Mutations in a nanobody designed against an Mrr-like domain protein

The target was a restriction system protein containing an Mrr-like N-terminal domain, and the sequence used may represent only one domain. The binding site spanned helices, loops and strand residues, mixing charged and hydrophobic side chains. All structures and effects on binding were predicted computationally rather than measured.

Target sequence: MKKRRKKVAEGEEEPWTKVELLSYLKDAIPYQRILLAALAQVGKEPATSKQVIFLMNEIAKRRPSEGIDKKITGRQIAGARGGLKLRRKQLNKEDIIESSWSSNERDYIYKIKDDYKQIVIDWVKGEKLWIKEEIG

Starting nanobody: QVQLQESGGGLVEAGGSLRLSCLGSGLFDILNRFGWFRQAPGKEREFVASITRITGSTNYADSVKGRFTISRDNAKNTVYLQMSSLKPEDTAVYYCAGSLLPSFDVWGQGTQVTVSS

Numbering ran sequentially along each chain, without an antibody scheme, and residues below belong to the nanobody unless assigned to the target.

In the starting CDR1, D29 formed a salt bridge with target K50, and I30 lay against target F54. In CDR2, T52 and T55 met target E45, R53 paired with target E105, and I54 lay near target P46. In CDR3, L100 rested on target Q51, F54 and L55, while L101 and P102 met target K132.

Trial 1 introduced I54→Y, and the predicted binding outlook was negative. The isoleucine had nestled against target P46, E105 and I109, whereas the variant could not be placed reliably. A bulky ring may not have fitted that space.

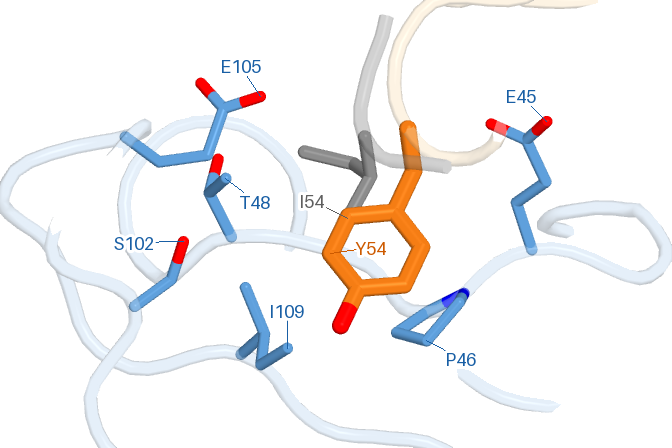
I54→Y near target P46, E105 and I109, with the old side chain gray, the new one orange and target residues blue. In every panel, a dashed line is a polar contact in that particular model; some don't hold up in repeat predictions, and the text doesn't count them.

In trial 2, I30→F with N32→G seemed to strongly disfavor the modelled complex relative to the running best, still the starting design. I30 had touched target F54 and made a backbone hydrogen bond to target Q51, while N32 had grazed target V42 and Q51. No dependable arrangement emerged, so crowding by phenylalanine and loosening of CDR1 by glycine remained conjectures.

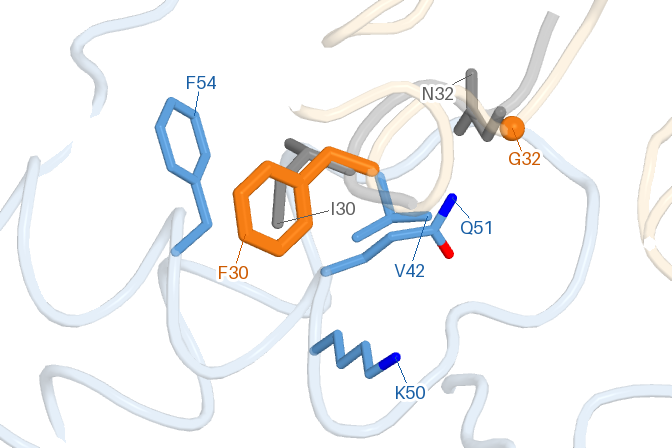
I30→F and N32→G near target V42, K50, Q51 and F54.

Trial 3 examined R53→Y with L100→K, and the predicted call was greatly reduced binding. Tyrosine could not reproduce the salt bridge to target E105, and lysine put a charge where leucine had covered target F54 and L55. Either could have been costly, but the variant's position on the target was uncertain.

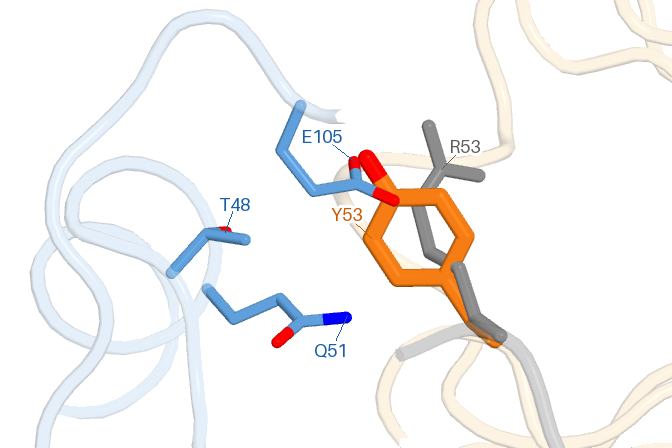
R53→Y laid onto the earlier design's pose, near target T48, Q51 and E105.

In trial 4, D29→E with T55→Y made predicted binding stronger. The longer E29 kept the salt bridge to target K50 and also lay against that residue. Y55 hydrogen-bonded to target E45 through the backbone and extended its packing to target P46, a contact well suited to an aromatic ring. T52 gained a hydrogen bond to target E45, while L100 left target Q51. Both mutations were carried forward, their contributions unseparated.

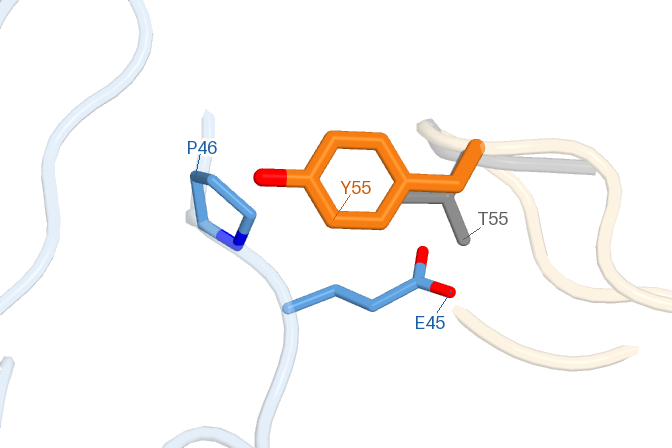
T55→Y near target E45 and P46.

For trial 5, T52→Y with R53→Y, the computed outlook was negative. Y52 reached the backbone of target K44 but gave up the hydrogen bond to target E45. Y53 replaced the salt bridge to target E105 with a hydrogen bond, and I54 lost contact with target P46. New bonds from E29 and S57 apparently did not compensate for this rearrangement of CDR2.

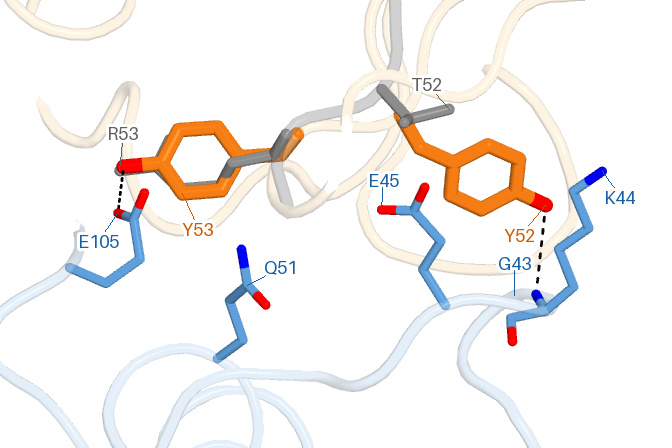
T52→Y and R53→Y near target K44, E45, Q51 and E105.

In trial 6, R53→K with D105→N appeared to favor the modelled complex relative to the running best. Lysine preserved the salt bridge to target E105 and added packing against target Q51. Nanobody position 105, in CDR3, had no persistent contact before or after, although removing its charge could have mattered indirectly. Both mutations were kept.

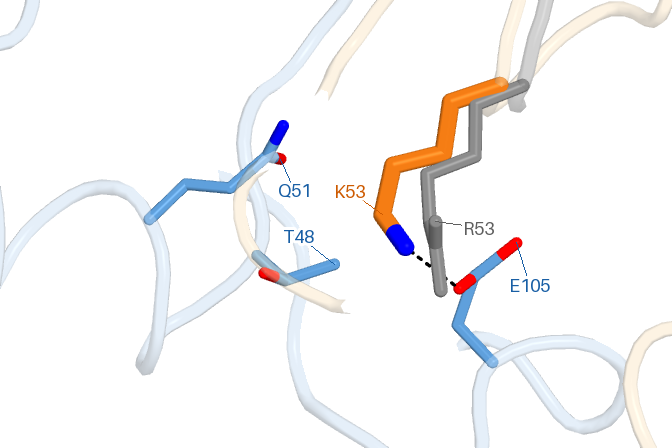
R53→K near target T48, Q51 and E105.

Trial 7 tested T52→H, and the prediction was sharply reduced binding. Threonine had both touched and hydrogen-bonded to target E45, and the histidine variant found no convincing placement. Together with the earlier tyrosine variant, this suggested a preference for a small polar side chain here.

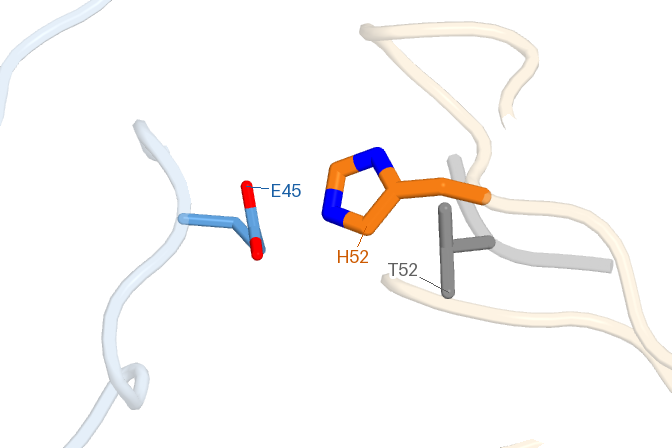
T52→H beside target E45.

In trial 8, P102→K strengthened predicted binding and joined the running best. Lysine lay against target K132, as proline had. Neighboring L101 gained a backbone hydrogen bond to that residue and contact with target L55, while I30 reached target K50. Since two lysines offer no charge attraction, the benefit may have come from freeing the CDR3 backbone of proline's constraint.

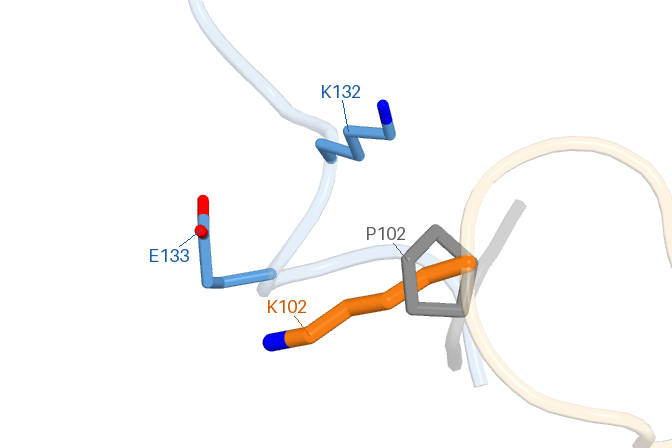
P102→K near target K132 and E133.

Trial 9 combined K53→R with Y55→S, for an unfavorable predicted outlook. Arginine kept the salt bridge to target E105 but lost target Q51. Serine hydrogen-bonded to target E45 without replacing the ring's packing on target E45 and P46, and I54 also lost its contacts with target E45. Polar bonding apparently did not make up for the lost packing.

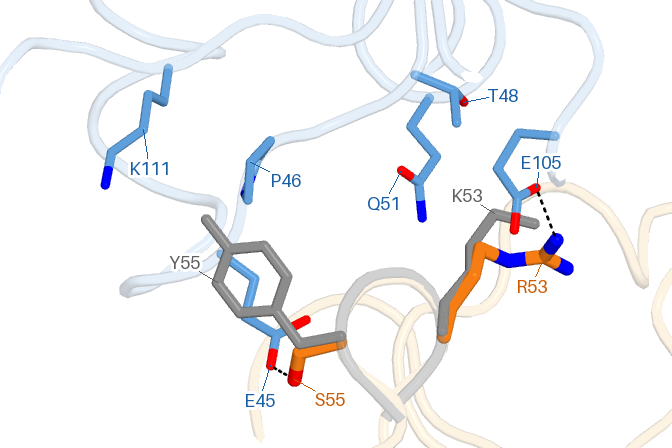
K53→R and Y55→S near target E45, P46, Q51 and E105.

Relative to the running best, K53→I with I54→V in trial 10 was predicted to disfavor complex formation. I53 could form no salt bridge and only brushed target E45 and E105. The shorter V54 still met target P46 and I109 but no longer packed against either glutamate. Lost charge and reduced reach were both plausible causes.

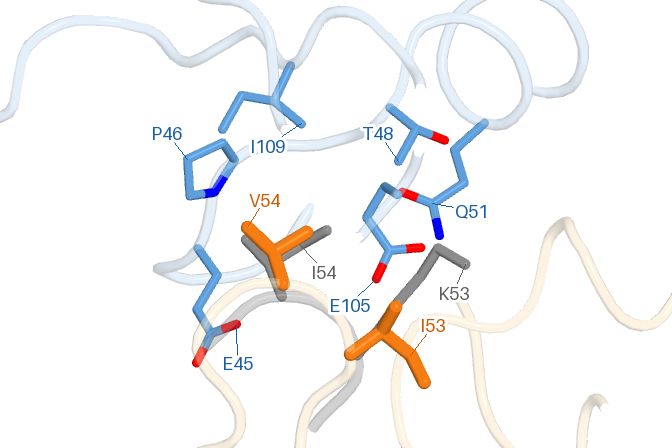
K53→I and I54→V near target E45, P46, E105 and I109.

Trial 11 looked at I30→Q with T52→K, and the computed verdict was much poorer binding. Q30 retained contacts with target Q51 and F54 but lost target K50. K52 lacked threonine's hydrogen bond to target E45 and formed no salt bridge despite its complementary charge. Hydrogen bonds from N32 and L101 also disappeared, and neither mutation could be blamed alone.

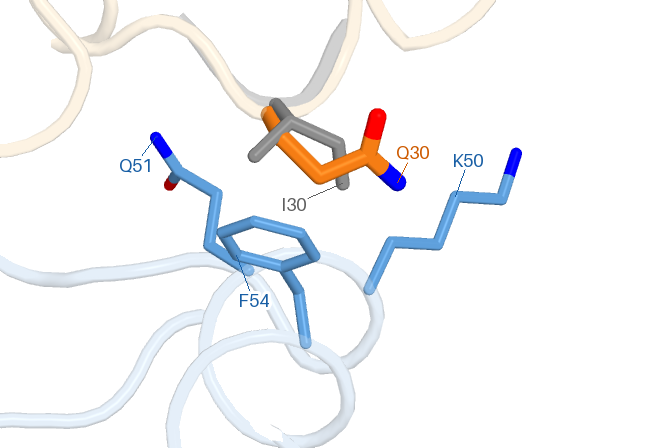
I30→Q near target K50, Q51 and F54.

In trial 12, Y55→E made expected binding weaker. The backbone hydrogen bond to target E45 survived, but packing on target P46 was lost and the new carboxylate sat close to that of target E45. Repulsion probably added to the cost of removing the ring.

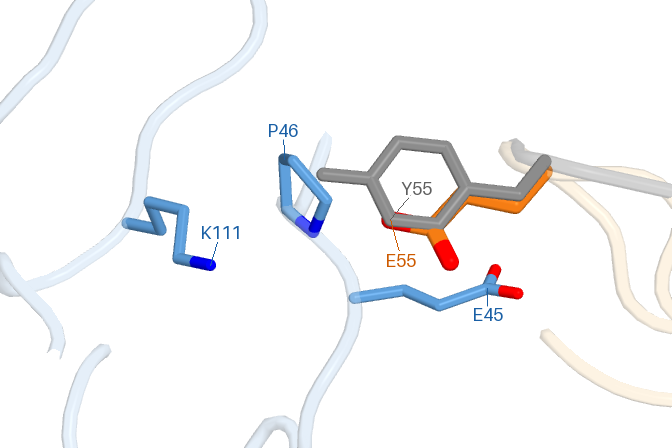
Y55→E near target E45, P46 and K111.

Trial 13 paired Y55→W with L101→P, and the modelled outlook was negative. Tryptophan preserved the tyrosine's contacts and added target K44. Proline, which lacks an amide hydrogen, lost the backbone bond to target K132 as well as contact with target Q41. The contacts hinted at a problem in CDR3, but tryptophan was not tested alone.

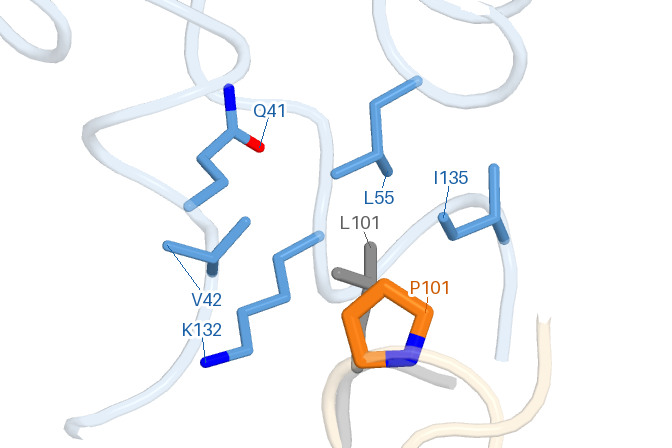
L101→P near target Q41, L55, K132 and I135.

In trial 14, the reversions Y55→T and K102→P seemed to heavily disfavor the computed complex compared with the running best. Threonine bonded to target E45 but missed target P46, and proline scarcely reached target K132. T52 also lost its hydrogen bond to target E45, and K53 its packing on target Q51 and E105. The result agreed with trials 4 and 8.

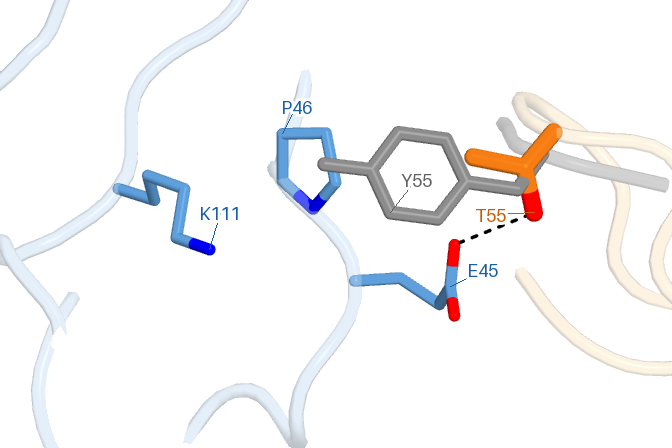
Y55→T near target E45, P46 and K111.

Trial 15 examined N32→T, and the predicted call was essentially unchanged binding. Threonine gave up a hydrogen bond to the backbone of target V42 and only skimmed the surface. The I30 contact with target K50 and the L101 bond to target K132 also vanished, suggesting that none of these was decisive. N32 was retained.

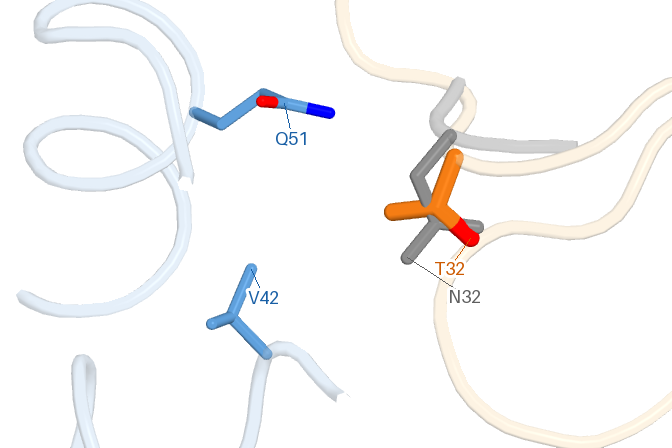
N32→T near target V42 and Q51.

In trial 16, S103→R made little difference to predicted binding and was not adopted. This CDR3 serine had made no lasting contact, and arginine only grazed target E133 and G136, without a salt bridge. L100 gained contact with target I135 while I30, I54 and L101 lost interactions. Position 103 appeared peripheral.

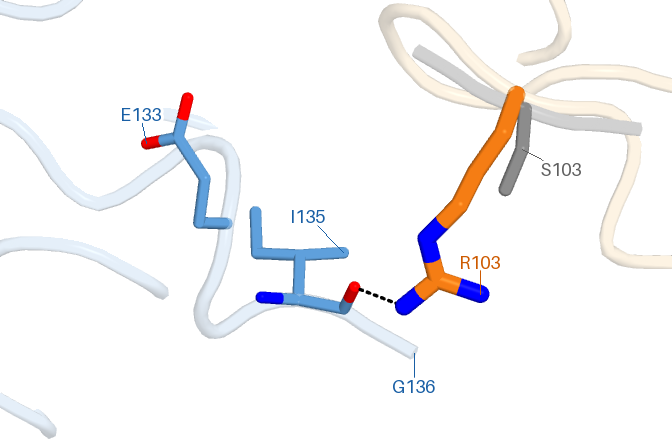
S103→R near target E133, I135 and G136.

For Y55→R in trial 17, the predicted binding outlook was negative. Arginine stayed against target E45 without forming a salt bridge, lost target P46 and approached the like charge of target K111. With target E45 and K111 both nearby, either charge at position 55 apparently met some repulsion.

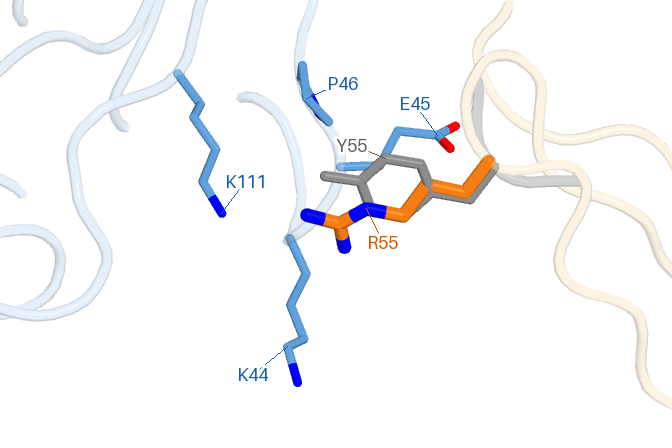
Y55→R near target K44, E45, P46 and K111.

In trial 18, I30→N with K53→P was predicted to strongly disfavor complex formation relative to the running best. The pair removed a hydrophobic side chain from target K50 and F54 and a charge partner from target E105. Proline may also have distorted CDR2, but the modelled complex was too uncertain to establish a cause.

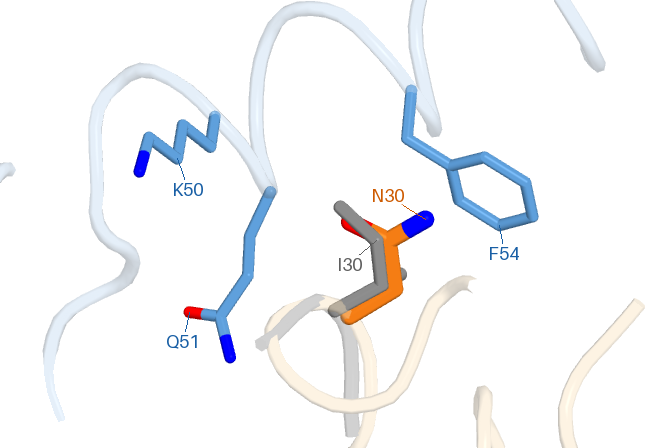
I30→N near target K50, Q51 and F54.

The best design overall came from trial 8 and carried D29→E, R53→K, T55→Y, P102→K and D105→N. Its predicted binding was far better than that of the starting nanobody, with moderate confidence in the interface.

Final nanobody: QVQLQESGGGLVEAGGSLRLSCLGSGLFEILNRFGWFRQAPGKEREFVASITKIYGSTNYADSVKGRFTISRDNAKNTVYLQMSSLKPEDTAVYYCAGSLLKSFNVWGQGTQVTVSS

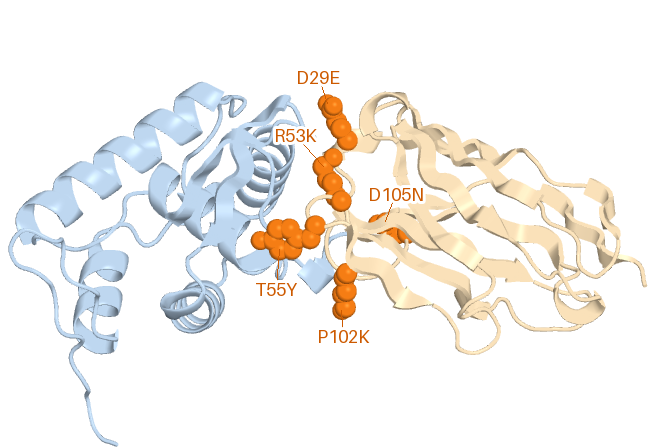
The final complex, with the target pale blue, the nanobody pale orange and side chains differing from the start as orange spheres.

Taken together, the predictions favored a CDR2 fitted closely around target E45, P46 and E105. This meant a small hydrogen-bonding threonine at 52, a positive residue at 53, preferably lysine, an isoleucine at 54 reaching target I109, and an uncharged aromatic tyrosine at 55. Framework R72 and N74 supported this region by bonding to target E105 and N104, respectively. In CDR1, the favored design placed an acidic residue at 29 against target K50 and an aliphatic one at 30 against target F54. In CDR3, leucines at 100 and 101 covered target F54, L55 and I135, and lysine was preferred to proline at 102. The preferences at 29, 30, 53, 100 and 101 rested only on paired mutations and were therefore less certain.

Positions 32 and 103 each tolerated the single mutation tested there on its own. The predictions argued against rings at 52 or 54 and either charge at 55. More tentatively, they disfavored small residues at 55, loss of the charge at 53, polar replacements at 30 or 100, and proline at 101.